Researcher: Which surface of the target, ubiquitin-related modifier 1, does this minibinder cover?

Target: MSQDTVEIRVEFGGGTELLLAPPHEKKHTLTIPRTDTAGNETNVSFLIGHIRKNLITEREELFVDGDSVRPGILVLINNGDWELEGEGDYVLQDGDEVVFISTLHGG

Starting design: QNFLEEDGLLDEEDERRELYMIYRVIRMRRFRRYVRHYYPGISERDLTNIVRRARDLFWDYFERNDLSGMTEQEFIEIFDEIFIEVLRELQ

The predicted pose of the binder on its target:
Amino acid sequence: MSQDTVEIRVEFGGGTELLLAPPHEKKHTLTIPRTDTAGNETNVSFLIGHIRKNLITEREELFVDGDSVRPGILVLINNGDWELEGEGDYVLQDGDEVVFISTLHGG
Amino acid sequence: QNFLEEDGLLDEEDERRELYMIYRVIRMRRFRRYVRHYYPGISERDLTNIVRRARDLFWDYFERNDLSGMTEQEFIEIFDEIFIEVLRELQ
């Protein structure tokens, strides 16, 4: 019985996986706290910060822009565009799948 | 640089799956902008519900059909049919 954490699946695509440590795994199962230290329920904004701090090993500016993802990165929550779910304010649920996928912007 | 390219590390099925995820999001966002532009009195709630309706119709279609080998053109045509159906519901 987990009382203090949620388990989510995170997938990186479109080359975002290259920002992680070798072997650049695309799919991750993360266990994160149910609430932050201020007592707020963890949301996708928290997840973005968690990824930046714990998974990104280089060139984080290609993933984050301020408190969110860089423009050109699409976020899917359970196969739907996060814009339909409140974006960074979506409160993570146990078993959620979150995909971060970069679009090509040309060379 | 284009960091989608790794020296043969991405398999073709993964690339195709990722491409379809991108297309899905982009086309749904274009549909959202279209509805907002041509129906400017629509509430944000109604707009979100319309886009969710289109998403649900798309997923219903994919659940009923094994779409292995679907071409980009076929994918686009399914979306257009769904958007037309949802737009009729605005009437």

Modeller: It covers a hydrophobic patch on the target's strands, formed by L74, L76, V99 and I101. To one side lie the target's E11 and K26; to the other, a loop from N79 to D81 leads into a helix bearing E83, L84 and E85. The structures and every effect on binding come from computation, not measurement.

Researcher: What happens with L to Q at position 4? That binder loop residue makes no lasting contact with the target.

Modeller: The edit is predicted to be tolerated. Q4 makes none either, and the starting design remains the baseline.

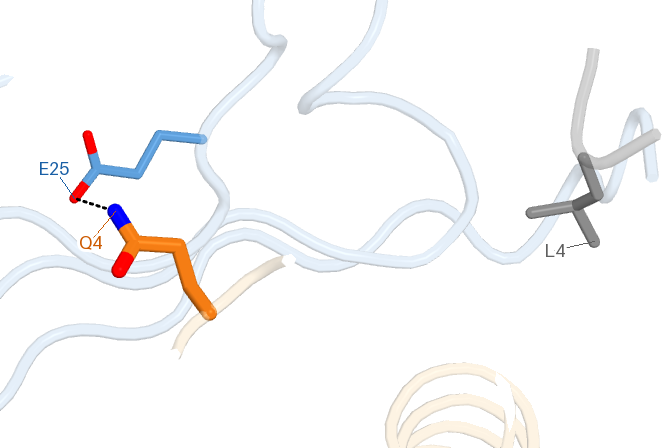
L to Q at position 4, with the old binder overlaid on the new pose, shows the old side chain in gray, the new in orange and target E25 in blue. Dashes in these pictures mark polar contacts in a single prediction; only those that persist from model to model count as bonds in the text.

Researcher: And F to T at position 3, in the same loop and also free of the target?

Modeller: The predicted effect is neutral. T3 stays unengaged. Elsewhere, binder R24 gains a hydrogen bond to the backbone of target N79, without evident benefit.

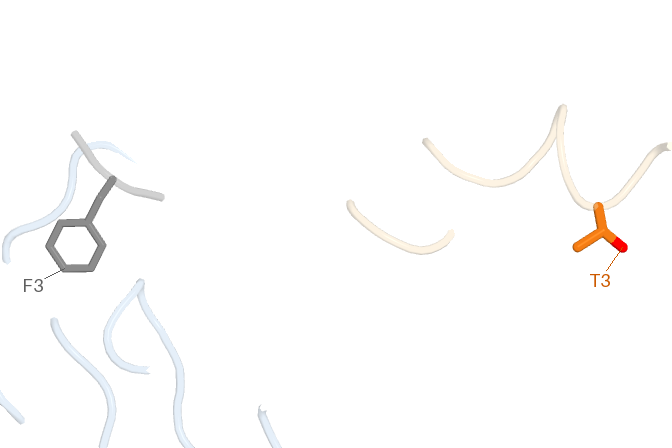
F to T at position 3 is overlaid on the new pose, with no target residue close enough to draw.

Researcher: In the binder's first helix, R17 forms a salt bridge with target E11 but lies near target K27, another positive charge. What about R to L at position 17?

Modeller: That mutant is predicted to bind worse. L17 has no steady partner, and the bridge from binder D14 to target K26 also disappears. The lost charge pairs probably outweigh any relief from repulsion.

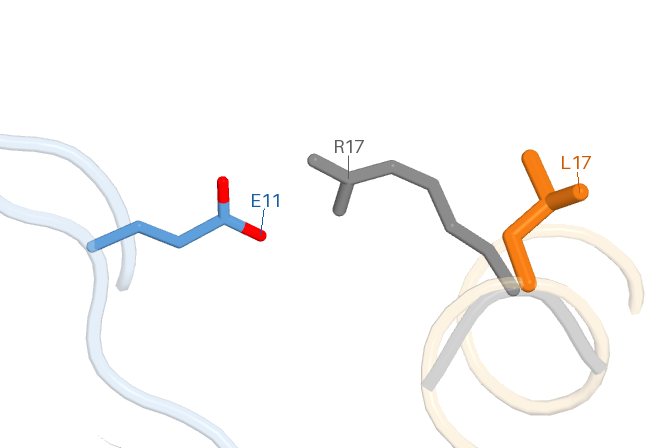
R to L at position 17 is shown with target E11.

Researcher: Back at the loop's unengaged phenylalanine, what does F to I at position 3 do?

Modeller: Predicted binding is about the same. Isoleucine finds no partner either, so this position seems indifferent to polarity.

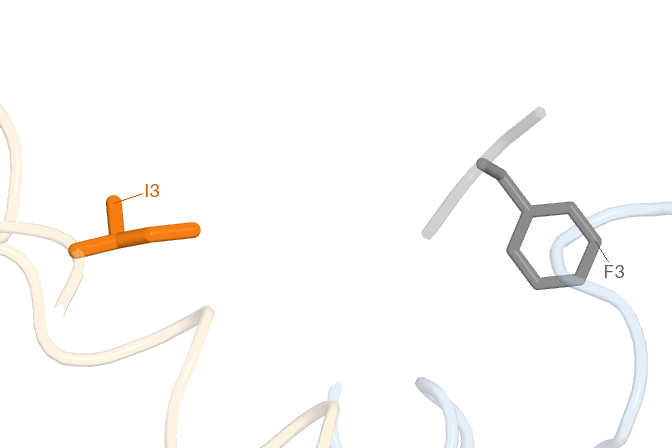
F to I at position 3 is overlaid on the new pose, with no target residue in range.

Researcher: Binder R32, in the first helix, only grazes target E83 and L84. How does R to L at position 32 fare?

Modeller: It is predicted to be damaging. L32 just brushes target L84, and binder R52 loses its hydrogen bond to that residue's backbone. A positive charge may help near this acidic stretch even without a steady salt bridge.

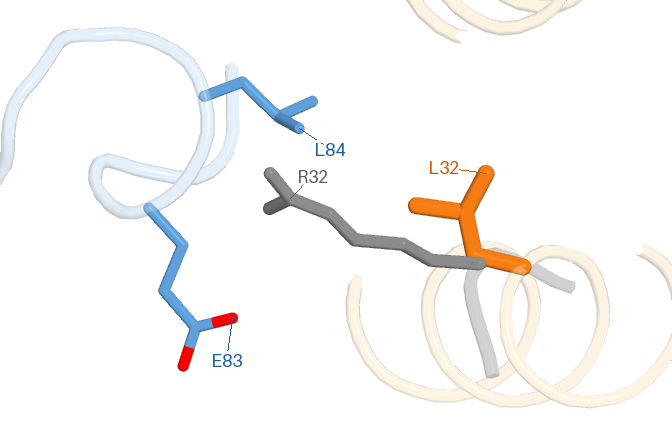
R to L at position 32 appears beside target E83 and L84.

Researcher: Binder V25 rests against target L74, L76 and D81. What comes of V to T at position 25?

Modeller: The predicted effect is neutral, so the baseline stands. T25 keeps those partners, while binder M21 reaches target L76 and binder R24 bonds to the backbone of target N79. Threonine is close to valine in shape, which probably preserves the fit.

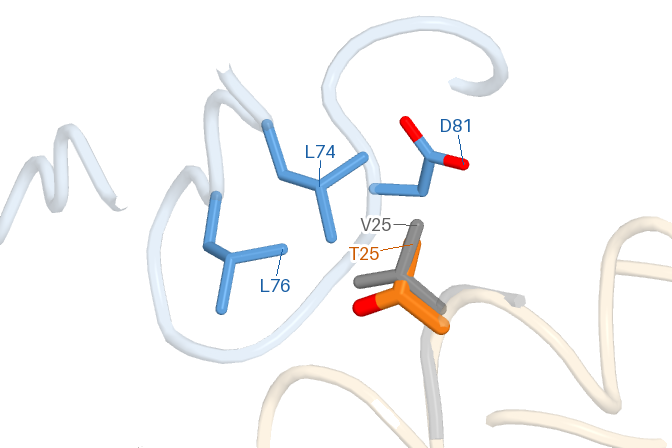
V to T at position 25 is shown with target L74, L76 and D81.

Researcher: Next door, binder R24 lightly touches target L76 and N79. What about R to M at position 24?

Modeller: This mutant is expected to be a stronger binder and becomes the baseline. M24 itself only skims target L76, N79 and G80. However, binder M21 now packs against target L76, binder W59 hydrogen-bonds to the backbone of target N79, and binder R17 no longer sits near target K27. An uncharged side chain at the hydrophobic patch's edge may let its neighbours settle, though the M21 contact also arose with T25 and brought no gain there.

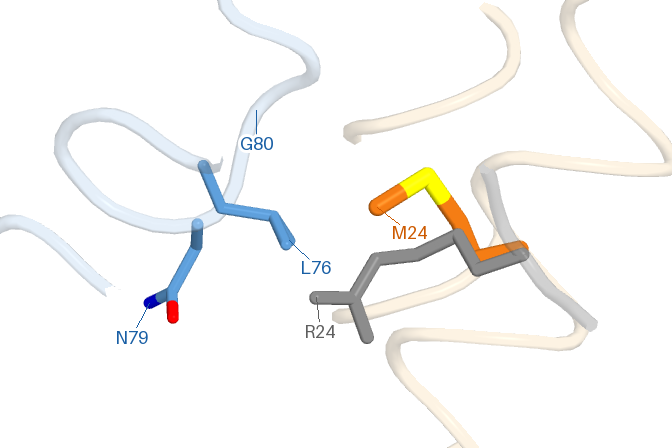
R to M at position 24 is drawn with target L76, N79 and G80.

Researcher: In the second helix, binder R55 lies against target G80 and forms a salt bridge with target E85. What does R to E at position 55 do?

Modeller: The predicted effect is positive, and the baseline now carries both M24 and E55. The glutamate packs against target G80 and L84 and hydrogen-bonds to the backbone of target D81. Charge alone would argue against it, but a carboxylate can accept a bond from a backbone amide, and that closer fit plausibly repays the lost bridge. Binder R52 also pairs with target E85 in this baseline.

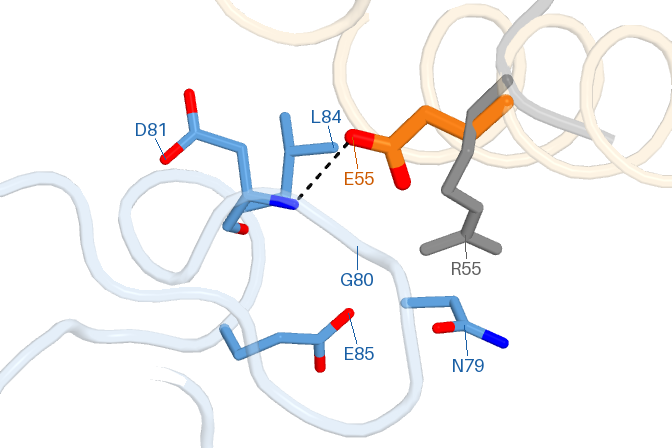
R to E at position 55 is shown among target N79, G80, D81, L84 and E85.

Researcher: Binder R29, in the first helix, forms salt bridges with target D81 and E83 and leans on the latter. How about R to M at position 29?

Modeller: It is predicted to bind far worse. No reliable pose emerges, so the new contacts are unknown. Methionine cannot pair with either acid, which suggests that those bridges anchor the binder.

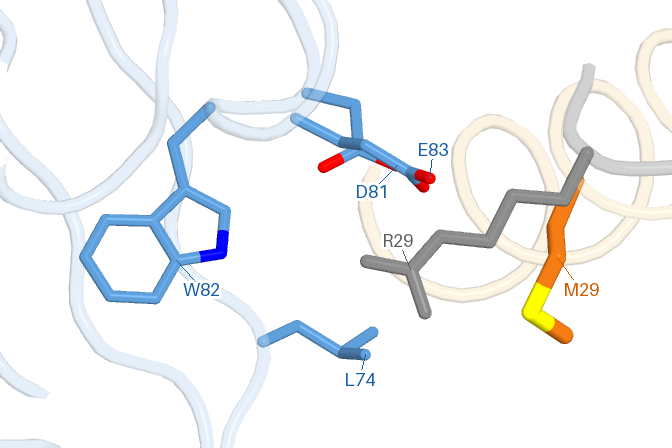
R to M at position 29 appears with target L74, D81, W82 and E83.

Researcher: What about R to E at position 32, where the arginine brushes target E83 and L84?

Modeller: The predicted effect is strongly negative, again without a trustworthy pose. Repulsion from target E83 is a likely cause. Removing the positive charge hurts and reversing it hurts more, although the two mutants have different baselines.

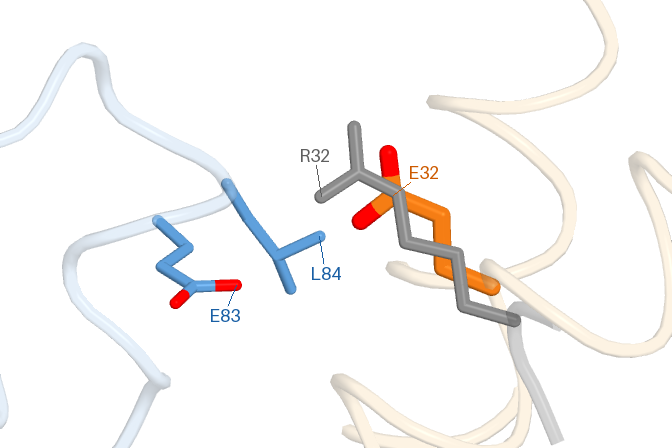
R to E at position 32 is laid onto the earlier design's pose beside target E83 and L84.

Researcher: Binder V51, in the second helix, packs against target L84. What follows from V to T at position 51?

Modeller: It is predicted to be tolerated, and the baseline is unchanged. T51 keeps the contact, presumably because it has the same compact, branched shape.

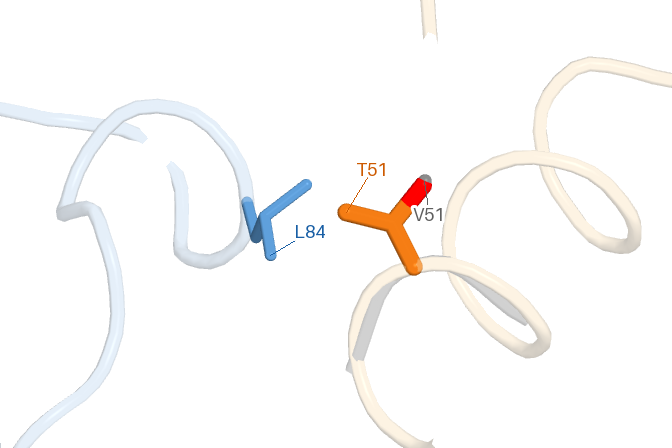
V to T at position 51 is shown with target L84.

Researcher: Binder M21 sits on target L76, V99 and I101. What about M to K at position 21?

Modeller: Predicted binding hardly changes. K21 gives up target V99, keeps L76 and I101, and forms a salt bridge with E11. Binder E18 also loses its unfavorable closeness to that acid. Lysine's hydrocarbon stem can mimic methionine, and the new bridge may offset the lost packing.

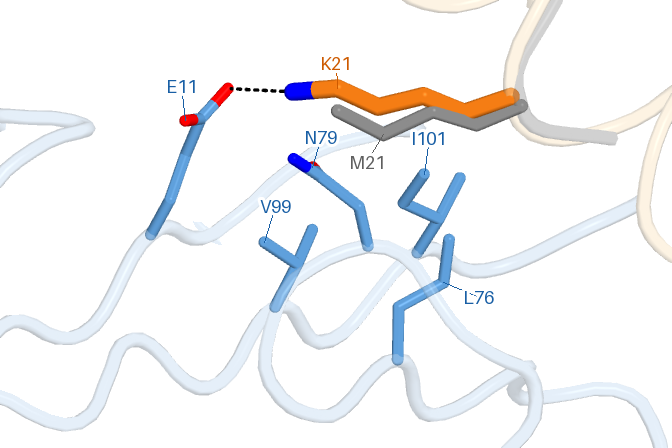
M to K at position 21 is drawn with target E11, L76, N79, V99 and I101.

Researcher: Binder R52 hydrogen-bonds to the backbone of target L84 and pairs with target E85. How does R to K at position 52 compare?

Modeller: The predicted effect is neutral. K52 keeps the salt bridge and packs against target L84 in place of the hydrogen bond, so either long, positive side chain seems to serve.

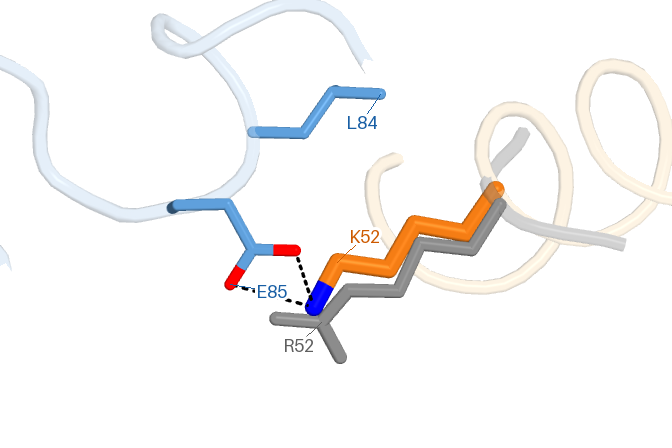
R to K at position 52 appears with target L84 and E85.

Researcher: And D to E at position 7, a first-helix residue with no steady target partner?

Modeller: That is predicted to be tolerated. E7 keeps the charge and likewise stays out of the interface.

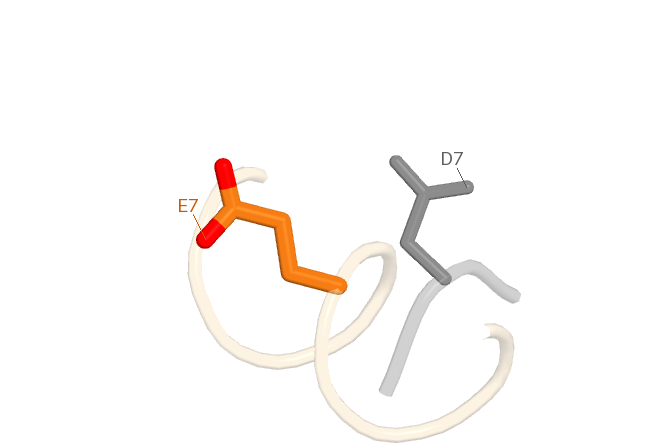
D to E at position 7 is overlaid on the new pose, with no target residue near enough to show.

Researcher: Binder W59, in the second helix, lies against target N79 and bonds to its backbone. What does W to G at position 59 do?

Modeller: The mutant is expected to be a weaker binder. G59 makes no lasting contact. Tryptophan offers both a broad ring and a hydrogen-bond donor, and losing them probably explains the drop, though glycine may also loosen the helix.

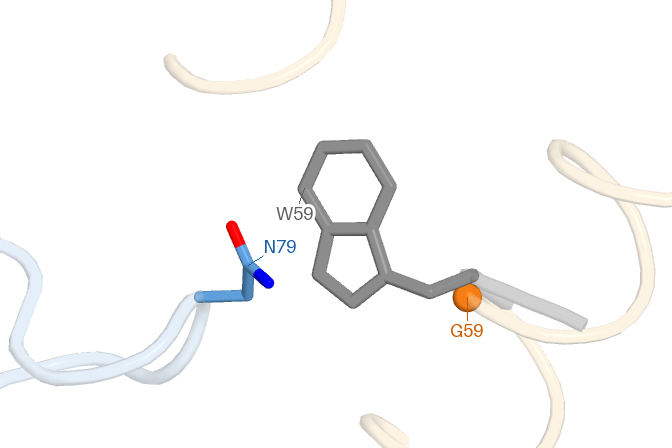
W to G at position 59 is shown beside target N79.

Researcher: Returning to the valine on target L74, L76 and D81, what about V to F at position 25?

Modeller: It is predicted to be severely damaging. F25 touches the same residues, so the list of partners does not explain it. Since threonine is tolerated, I infer that the space suits a small side chain and the ring crowds it.

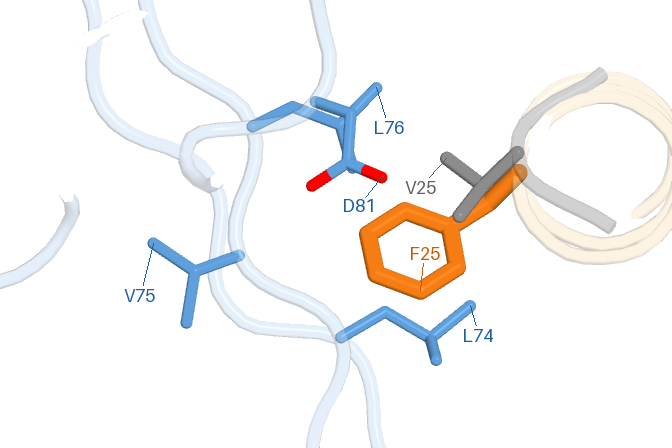
V to F at position 25 is drawn with target L74, V75, L76 and D81.

Researcher: What about R to A at position 52, where the arginine engages target L84 and E85?

Modeller: That mutant is predicted to bind worse. A52 scarcely reaches target L84 and has neither polar contact. Lysine manages without the hydrogen bond, so the missing charge and reach are the likelier causes.

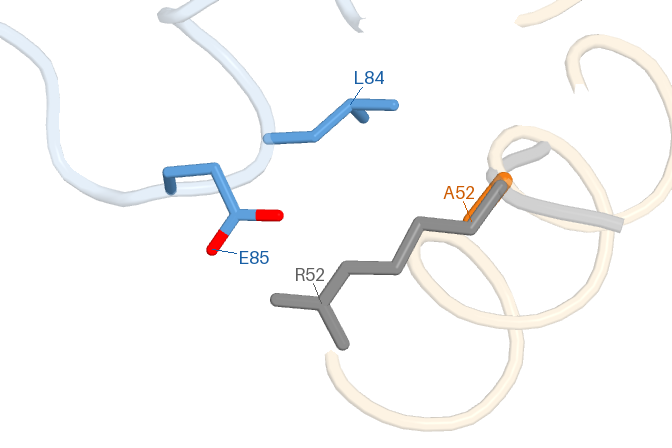
R to A at position 52 appears with target L84 and E85.

Researcher: And V to L at position 51, the valine against target L84?

Modeller: The predicted effect is negative. L51 still meets target L84, but binder T48 no longer does. The longer side chain may displace its neighbour, a problem threonine would avoid.

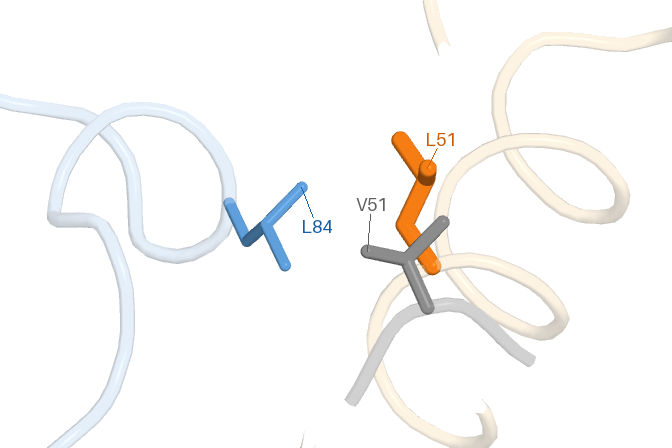
V to L at position 51 is shown beside target L84.

Researcher: Binder E18, in the first helix, pairs with target K26, packs on G13 and bonds to the backbone of G14, but sits near the target's acidic E11. What does E to G at position 18 do?

Modeller: It is predicted to be tolerated. G18 only grazes target I101, which binder M21 stops packing against. Relief from repulsion might balance these losses, but the contacts do not settle the question.

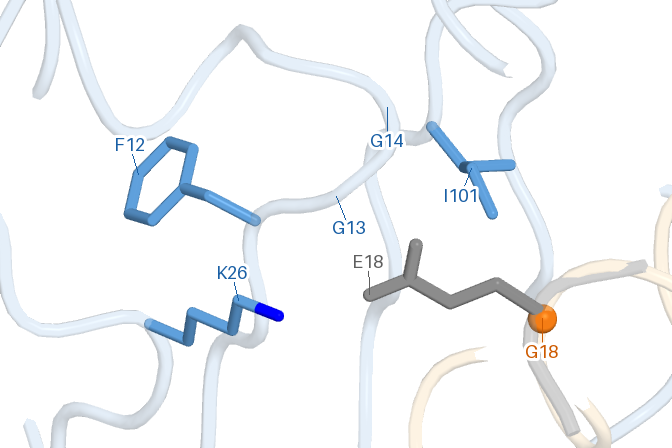
E to G at position 18 is drawn with target F12, G13, G14, K26 and I101.

Researcher: Which design comes out best overall?

Modeller: The one carrying just R to M at position 24 and R to E at position 55. It is predicted to bind far better than the start, with a confidently modelled interface.

Final design: QNFLEEDGLLDEEDERRELYMIYMVIRMRRFRRYVRHYYPGISERDLTNIVRRAEDLFWDYFERNDLSGMTEQEFIEIFDEIFIEVLRELQ

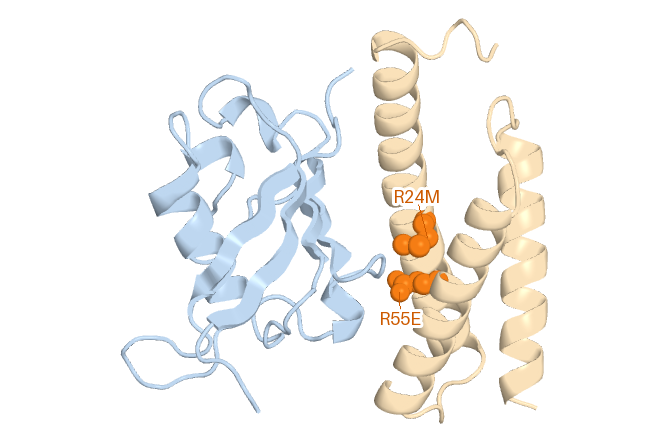
The final complex shows the target in pale blue, the binder in pale orange and the changed side chains as orange spheres.

Researcher: So what does this target want from a binder?

Modeller: The predictions favor covering its hydrophobic patch with binder M21, I22 and V25, although I22 is untested and lysine can serve at position 21. Binder positions 25 and 51 suit valine or threonine, and methionine beats arginine at position 24. Facing the target's D81, E83 and E85, the predictions favor arginine at binder positions 29 and 32, and arginine or lysine at 52. Along the target's N79 to D81 loop, they favor binder E55 and W59, which bond to its backbone. Binder R17 seems worth keeping, while E18 and positions 3, 4 and 7 appear forgiving. The edits to avoid are added bulk at 25 or 51, stripping the side chain from 59, and losing the positive charges that face the target's acids at 29, 32 and 52.